# A minibinder interface with a polymerase nucleotidyl transferase domain-containing protein

Target sequence: MLTPNQEKYLQAIPEDKVIHIQPFNPKVRESAKEIISQIKGKLPDLGVFFGGASALGIAGQNDIDLNILSVPEEYDKHLPILKELFGEPTKTSFSLVEWEFKRNGFDVELYLTDRNSSALQEQIKTFEILRDNPGYRKKYEQIKLSSDSLSFREYMRRKYEFFSRLIQD

Starting 77-residue minibinder: MSIWELLKEAEEIDEFYDDNEEASEAVQKFFIEQGYKLLDVYPLTPDILVAELTSKGWDVKAFFDEKDGLWFRLKKN

Predicted structure:
Amino acid sequence: MLTPNQEKYLQAIPEDKVIHIQPFNPKVRESAKEIISQIKGKLPDLGVFFGGASALGIAGQNDIDLNILSVPEEYDKHLPILKELFGEPTKTSFSLVEWEFKRNGFDVELYLTDRNSSALQEQIKTFEILRDNPGYRKKYEQIKLSSDSLSFREYMRRKYEFFSRLIQD
Amino acid sequence: MSIWELLKEAEEIDEFYDDNEEASEAVQKFFIEQGYKLLDVYPLTPDILVAELTSKGWDVKAFFDEKDGLWFRLKKN
Repeated sequence: MLTPNQEKYLQAIPEDKVIHIQPFNPKVRESAKEIISQIKGKLPDLGVFFGGASALGIAGQNDIDLNILSVPEEYDKHLPILKELFGEPTKTSFSLVEWEFKRNGFDVELYLTDRNSSALQEQIKTFEILRDNPGYRKKYEQIKLSSDSLSFREYMRRKYEFFSRLIQD
Repeated sequence: MSIWELLKEAEEIDEFYDDNEEASEAVQKFFIEQGYKLLDVYPLTPDILVAELTSKGWDVKAFFDEKDGLWFRLKKN
């Protein structure tokens, strides 16, 4: 069952927005590793979570979704270094600082985030379940493939429902 | 109050409003009380309202976004 925040997010998605699903491209992982190496070279004590379909090696949008695991109290310490590496953030909020750019043709969403946030912890847990359970990973990939060229709102609804059931187990 | 504490308070204020114009007015008032000057308010898109504010230390753009909620772009001045 969807949360109120998930329903609110779905209602904000334009009705005419579609999703396009691509076969997995192994070069997306290579590009993600390059970015992770840049971060680790300057901020070796911070974890970096690489999540999503690209990290799982399944079909999707071949985008790169990276979370630098920090705490808001330390953002001022890390931001000068990250700005030198990636430029000015695209979006800033108290709990999340975001850069959007391309690397080797792949769309990148890079986040400086609170490692203790419940949203991030849930994201990591669902990734680990999919990583460790090929059956669930195949089912998730089928939801993506069956959604190609269809409503992005409906794809996101199916995705939320899948992850809700996944966490219950 | 640090810039991060200001963002936190502004985001908490925004959570009490469903309407971006009402949220923007409340957040503007908060920043003005903190010594900021309002430079401009304008719709960037039908779904995003922007308030531009400035102080000694920071230029702040606040984006009231139907999809993503309140977020900012910051620049030291």

The site on the target, a polymerase nucleotidyl transferase domain-containing protein from the Patescibacteria group, centres on a strand (Thr90 to Thr92) and the following loop (Ser93, Phe94). Helical patches around target Tyr9 and Asp76 lie nearby. The starting binder meets this surface with its fourth strand, the preceding loop and its first helix.

All structures and outcomes described here are computed predictions, untested by experiment. Each variant is made from, and compared with, the best design so far, called the template.

## The paired strand and first helix

Proline in place of Glu66, with glutamine in place of Arg73, likely favors complex formation. Before and after, binder residue 66 only grazes target Ala12, and residue 73 hydrogen-bonds to the backbone of target Thr90. These contacts do not explain the gain, and neither substitution can be credited alone. Both enter the template.

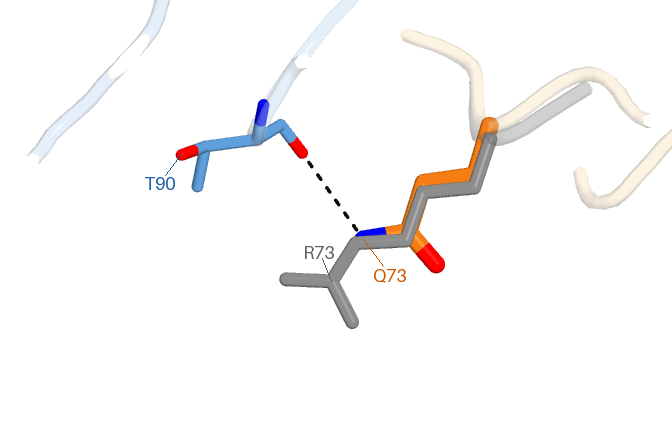
Glutamine in place of Arg73 beside target Thr90, with the old side chain gray, the new one orange and the target blue. The close-ups each come from a single predicted structure, whose polar contacts are dashed; a bond that most other predictions lack is treated as absent in the text.

Carrying alanine in place of Leu7 and methionine in place of Lys8, the binder is predicted to attach far less firmly. In the template, Leu7 rests against target Ser93 and Phe94, and Lys8 against Phe94. The variant cannot be placed reliably on the target, so loss of nonpolar cover for this loop is only a possible cause. The template is unchanged.

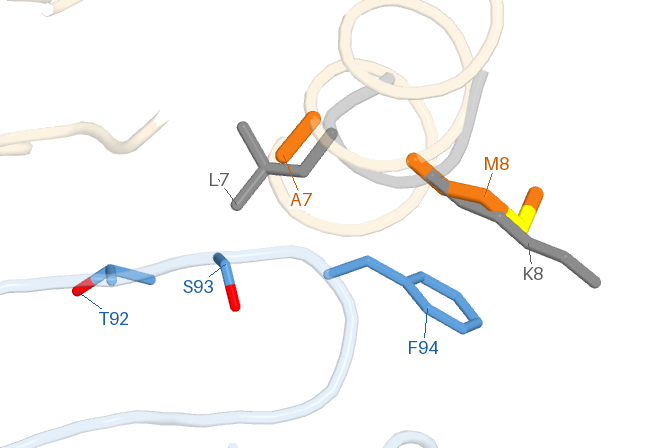
Alanine in place of Leu7 and methionine in place of Lys8, with target Thr92, Ser93 and Phe94.

## The loop facing target Tyr9

The predicted effect of leucine in place of Lys67 on binding is positive. The lysine touches target Tyr9 but lies near the like charge of target Lys17. Leucine keeps the Tyr9 contact and adds target Ala12 and Ile13, probably fitting this nonpolar patch better while relieving repulsion. It is carried forward.

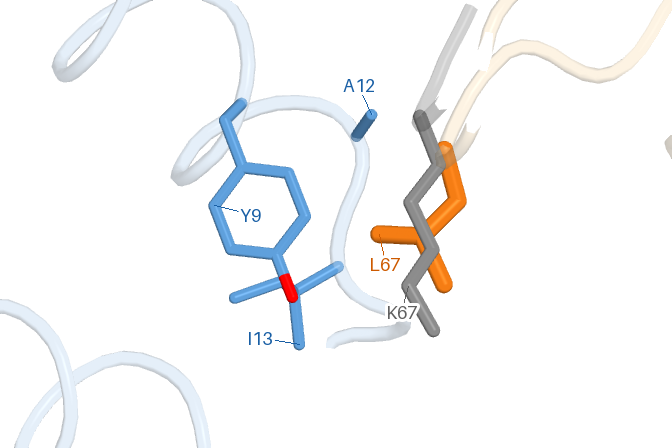
Leucine in place of Lys67, with target Tyr9, Ala12 and Ile13.

With tryptophan in place of Leu67 and leucine in place of Gln73, modelled target engagement is greatly reduced. Tryptophan retains target Ala12 and Ile13 and reaches Pro14 and Lys17, but gives up Tyr9. Binder Leu73, lacking a polar side chain, loses the hydrogen bond to target Thr90 and only skims that region. Either change could be responsible, and neither is kept.

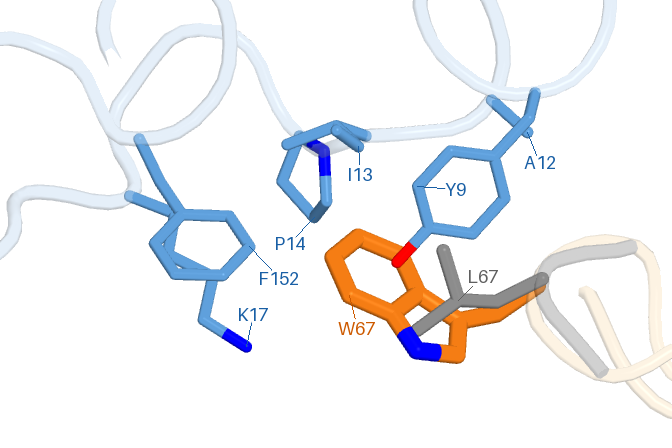
Tryptophan in place of Leu67, with target Tyr9, Ala12, Ile13, Pro14, Lys17 and Phe152.

Alanine in place of Leu67 yields a binder expected to be looser than the template. Alanine still meets target Tyr9 but no longer Ala12 or Ile13. Because both side chains are uncharged, this suggests that leucine's reach across the patch matters in itself. Leu67 stays.

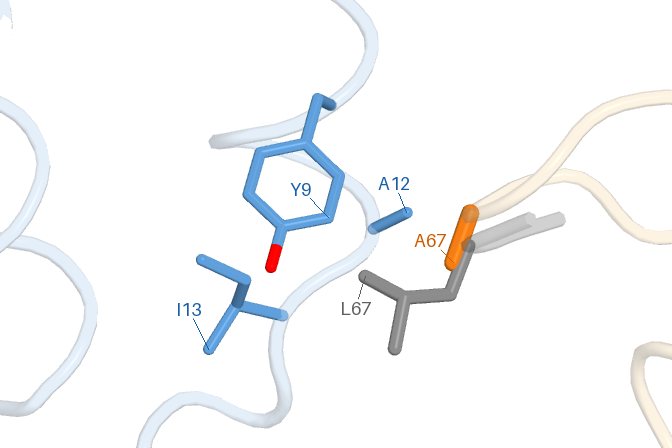
Alanine in place of Leu67, with target Tyr9, Ala12 and Ile13.

Asparagine in place of both Lys8 and Leu67 of the binder seems to hurt predicted binding severely. Asn8 maintains contact with target Phe94, whereas Asn67 scarcely reaches target Tyr9, Ala12 and Ile13. A polar amide plausibly suits that patch poorly, although the change at position 8 may also contribute. The template stands.

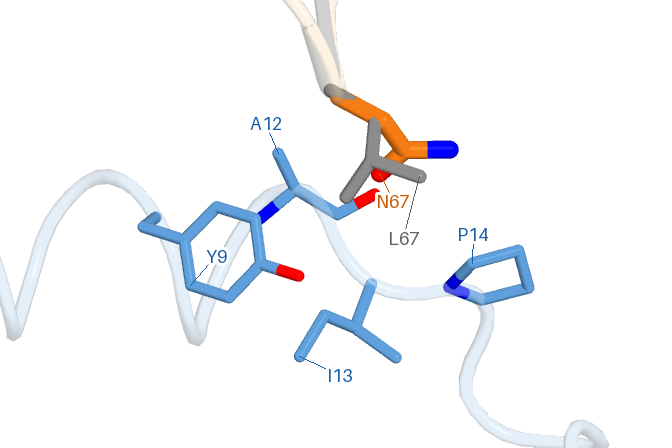
Asparagine in place of Leu67, with target Tyr9, Ala12, Ile13 and Pro14.

## The periphery of the interface

Glutamine in place of Phe16 likely leaves complex formation about the same. Neither side chain at this position in the binder's first helix contacts the target consistently, which fits the outcome. The template keeps Phe16.

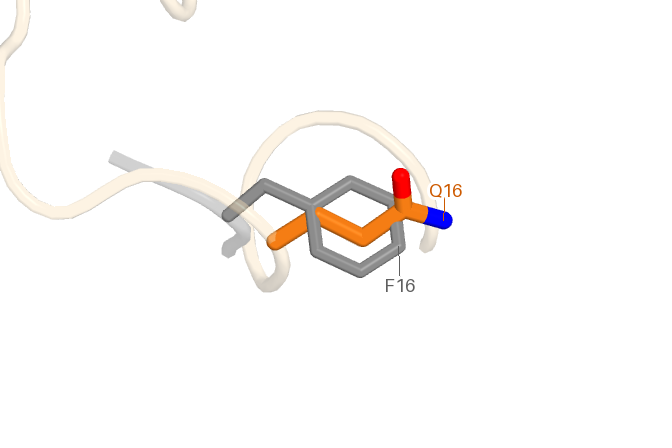
Glutamine in place of Phe16, with no target residue near enough to show.

Carrying isoleucine in place of Asp18 and alanine in place of Leu70, the binder is expected to attach much less firmly. In the template, loop residue Asp18 makes no lasting target contact, and Leu70, in the fourth strand, only brushes target Ser93. No dependable bound arrangement emerges for the variant. So little contact does not explain the loss, which may instead reflect a disturbed binder fold. Both substitutions are dropped.

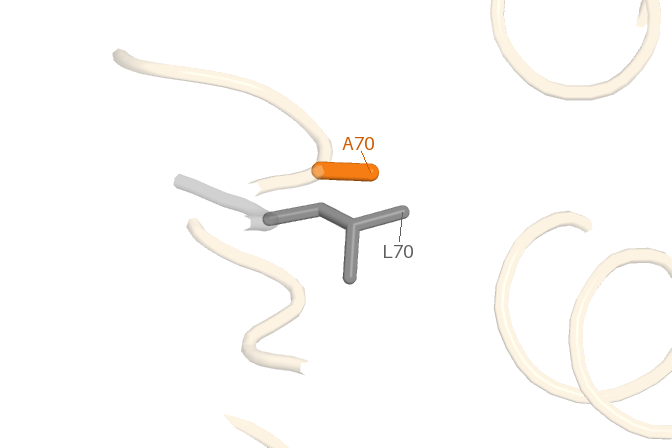
Alanine in place of Leu70, with no target residue close enough to draw.

The computed effect of glutamate in place of Lys37 on binding is roughly neutral. This position in the binder's first strand has no persistent target contact with either charge. Lys37 is retained.

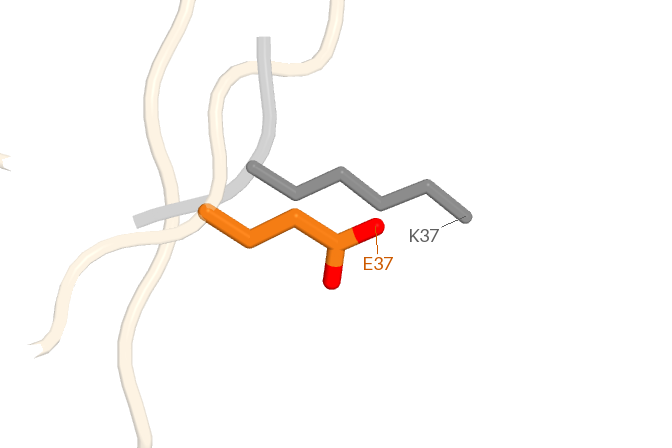
Glutamate in place of Lys37, with no target residue in range.

## The helices and neighbouring strands

With lysine in place of both Trp4 and Pro43, predicted target engagement improves. Binder Trp4 lies against target Tyr75, Asp76, Leu79, Thr92, Phe94 and Val97, and hydrogen-bonds to Asp76. Lys4 trades all this for a hydrogen bond to the backbone of target Pro72, while binder residue 43 has no stable target contact in either form. The contacts do not account for a gain despite so much lost packing, and either substitution may be responsible. Both join the template.

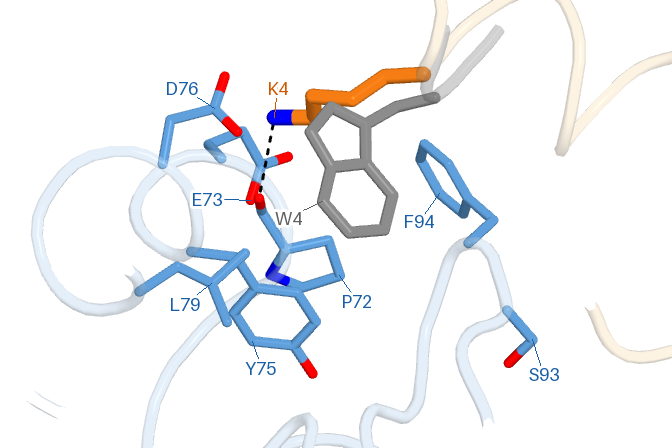
Lysine in place of Trp4, with target Pro72, Glu73, Tyr75, Asp76, Leu79, Ser93 and Phe94.

Threonine in place of Leu7, with serine in place of Glu11, gives a binder modelled as far looser than the template. Binder Leu7 now touches target Thr92 to Phe94 only lightly, and threonine grazes just Phe94. Binder Glu11 lies against target Ser93 and Phe94 and hydrogen-bonds to the Phe94 backbone, contacts that serine loses. Serine may be too short to reach the loop, though its effect is not isolated. Neither substitution is adopted.

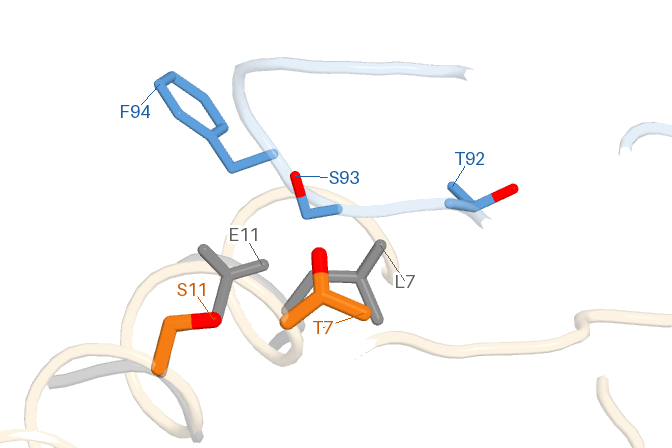
Serine in place of Glu11 and threonine in place of Leu7, with target Thr92, Ser93 and Phe94.

Methionine in place of Lys8, with glutamine in place of Trp71, appears to hurt computed binding greatly. In the template, Lys8 leans on target Phe94 and Trp71 on target Lys91. An indole can cover a lysine's hydrocarbon stem more fully than glutamine can, but the variant's placement is too uncertain to confirm such a loss. Every variant altering binder Lys8 also fares poorly, always alongside another substitution, so the cause remains unresolved. The template is kept.

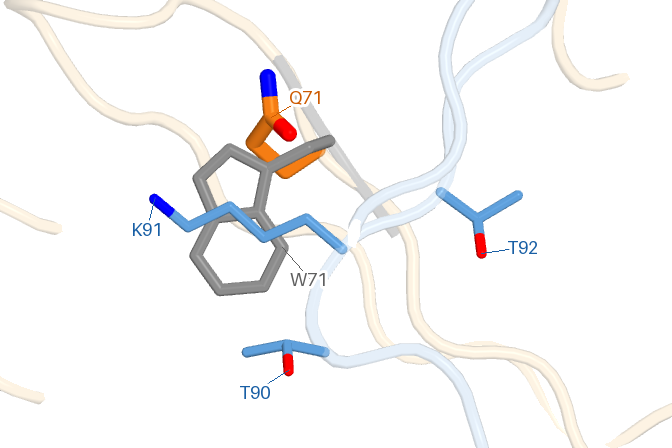
Glutamine in place of Trp71, overlaid on the template's pose, with target Thr90, Lys91 and Thr92.

Glutamine in place of Phe16, now in the template containing Lys4 and Lys43, likely disfavors complex formation. Position 16 still makes no consistent target contact, but binder Leu7 gains packing against target Ser93 while binder Glu11 loses its packing against target Phe94. The first helix may shift, which suggests that a substitution tolerated in one template can cost another indirectly. Phe16 stays.

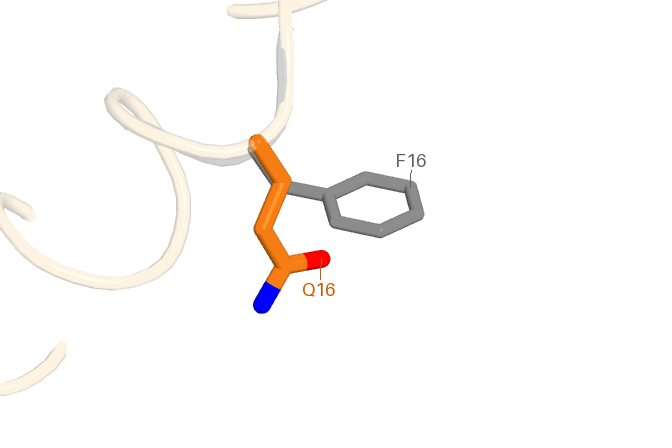
Glutamine in place of Phe16, with no target residue close enough to appear.

Carrying serine in place of Ala10 and leucine in place of Glu25, the binder is predicted to hold the target far less firmly. Neither original residue, in the first and second helices respectively, has a sustained target contact, and the variant finds no well-defined position on the target. The contacts offer no explanation, though serine's lower helix propensity could play a part. The pair is not retained.

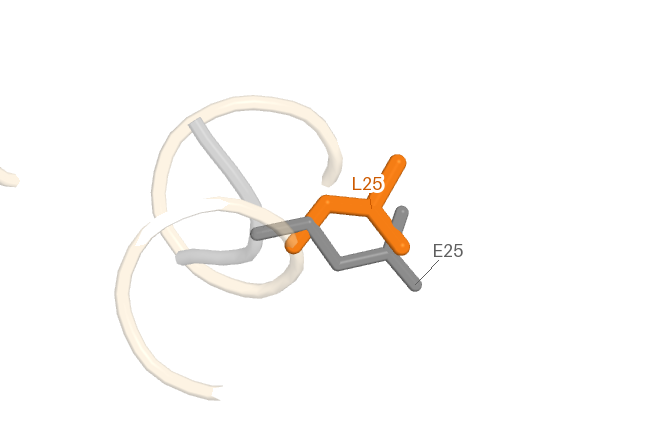
Leucine in place of Glu25, overlaid on the template's pose, with no target residue nearby.

The modelled effect of methionine in place of Glu11 on binding is strongly negative. Methionine preserves packing against target Ser93 and Phe94 but loses the hydrogen bond to the Phe94 backbone. This single substitution suggests that the carboxylate's polar interaction matters and that similar bulk cannot replace it. Glu11 remains.

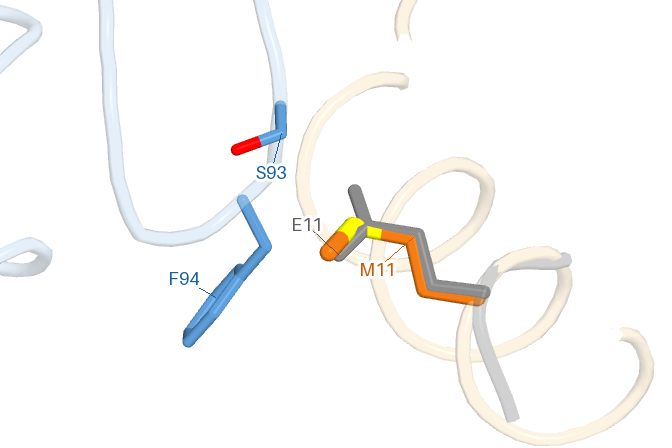
Methionine in place of Glu11, with target Ser93 and Phe94.

## The complete interface

The best design overall carries lysine in place of Trp4 and Pro43, proline in place of Glu66, leucine in place of Lys67 and glutamine in place of Arg73. It is predicted to bind far better than the starting design, and its interface is modelled with confidence.

Its sequence: MSIKELLKEAEEIDEFYDDNEEASEAVQKFFIEQGYKLLDVYKLTPDILVAELTSKGWDVKAFFDPLDGLWFQLKKN

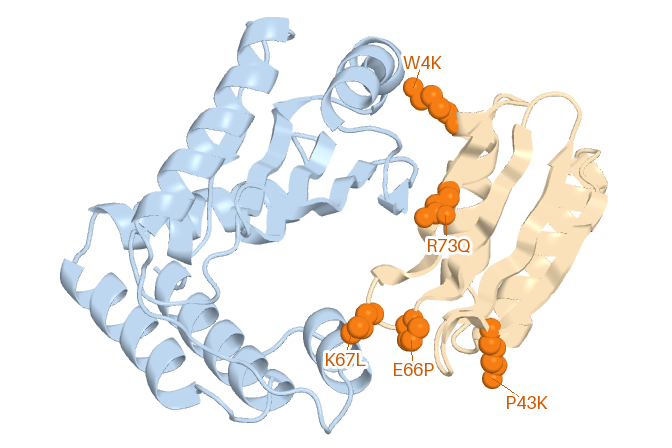
The whole final complex, with the target pale blue, the binder pale orange and side chains that differ from the start as orange spheres.

The predictions favor a binder strand paired with the target's strand, with the Phe72 backbone hydrogen-bonded to that of target Thr92. Alongside it, binder Asp68 forms a salt bridge with target Lys91, Trp71 covers the same lysine, and polar Gln73 bonds to the backbone of target Thr90. The clearest side-chain preferences are a medium-sized aliphatic residue at binder position 67, spanning target Tyr9, Ala12 and Ile13, and glutamate at position 11, bonding to the backbone of target Phe94. Binder Lys8 against target Phe94 and Lys4 near target Pro72 complete the interface, although their evidence, like that for Trp71 and Gln73, comes only from paired substitutions.

The predictions argue against a positive or very small side chain at position 67 and a nonpolar replacement for Glu11. Less directly, they disfavor a bulky aromatic or short polar residue at position 67 and a smaller residue at position 7. They also counsel care at positions with little or no target contact, where substitutions can still weaken modelled binding.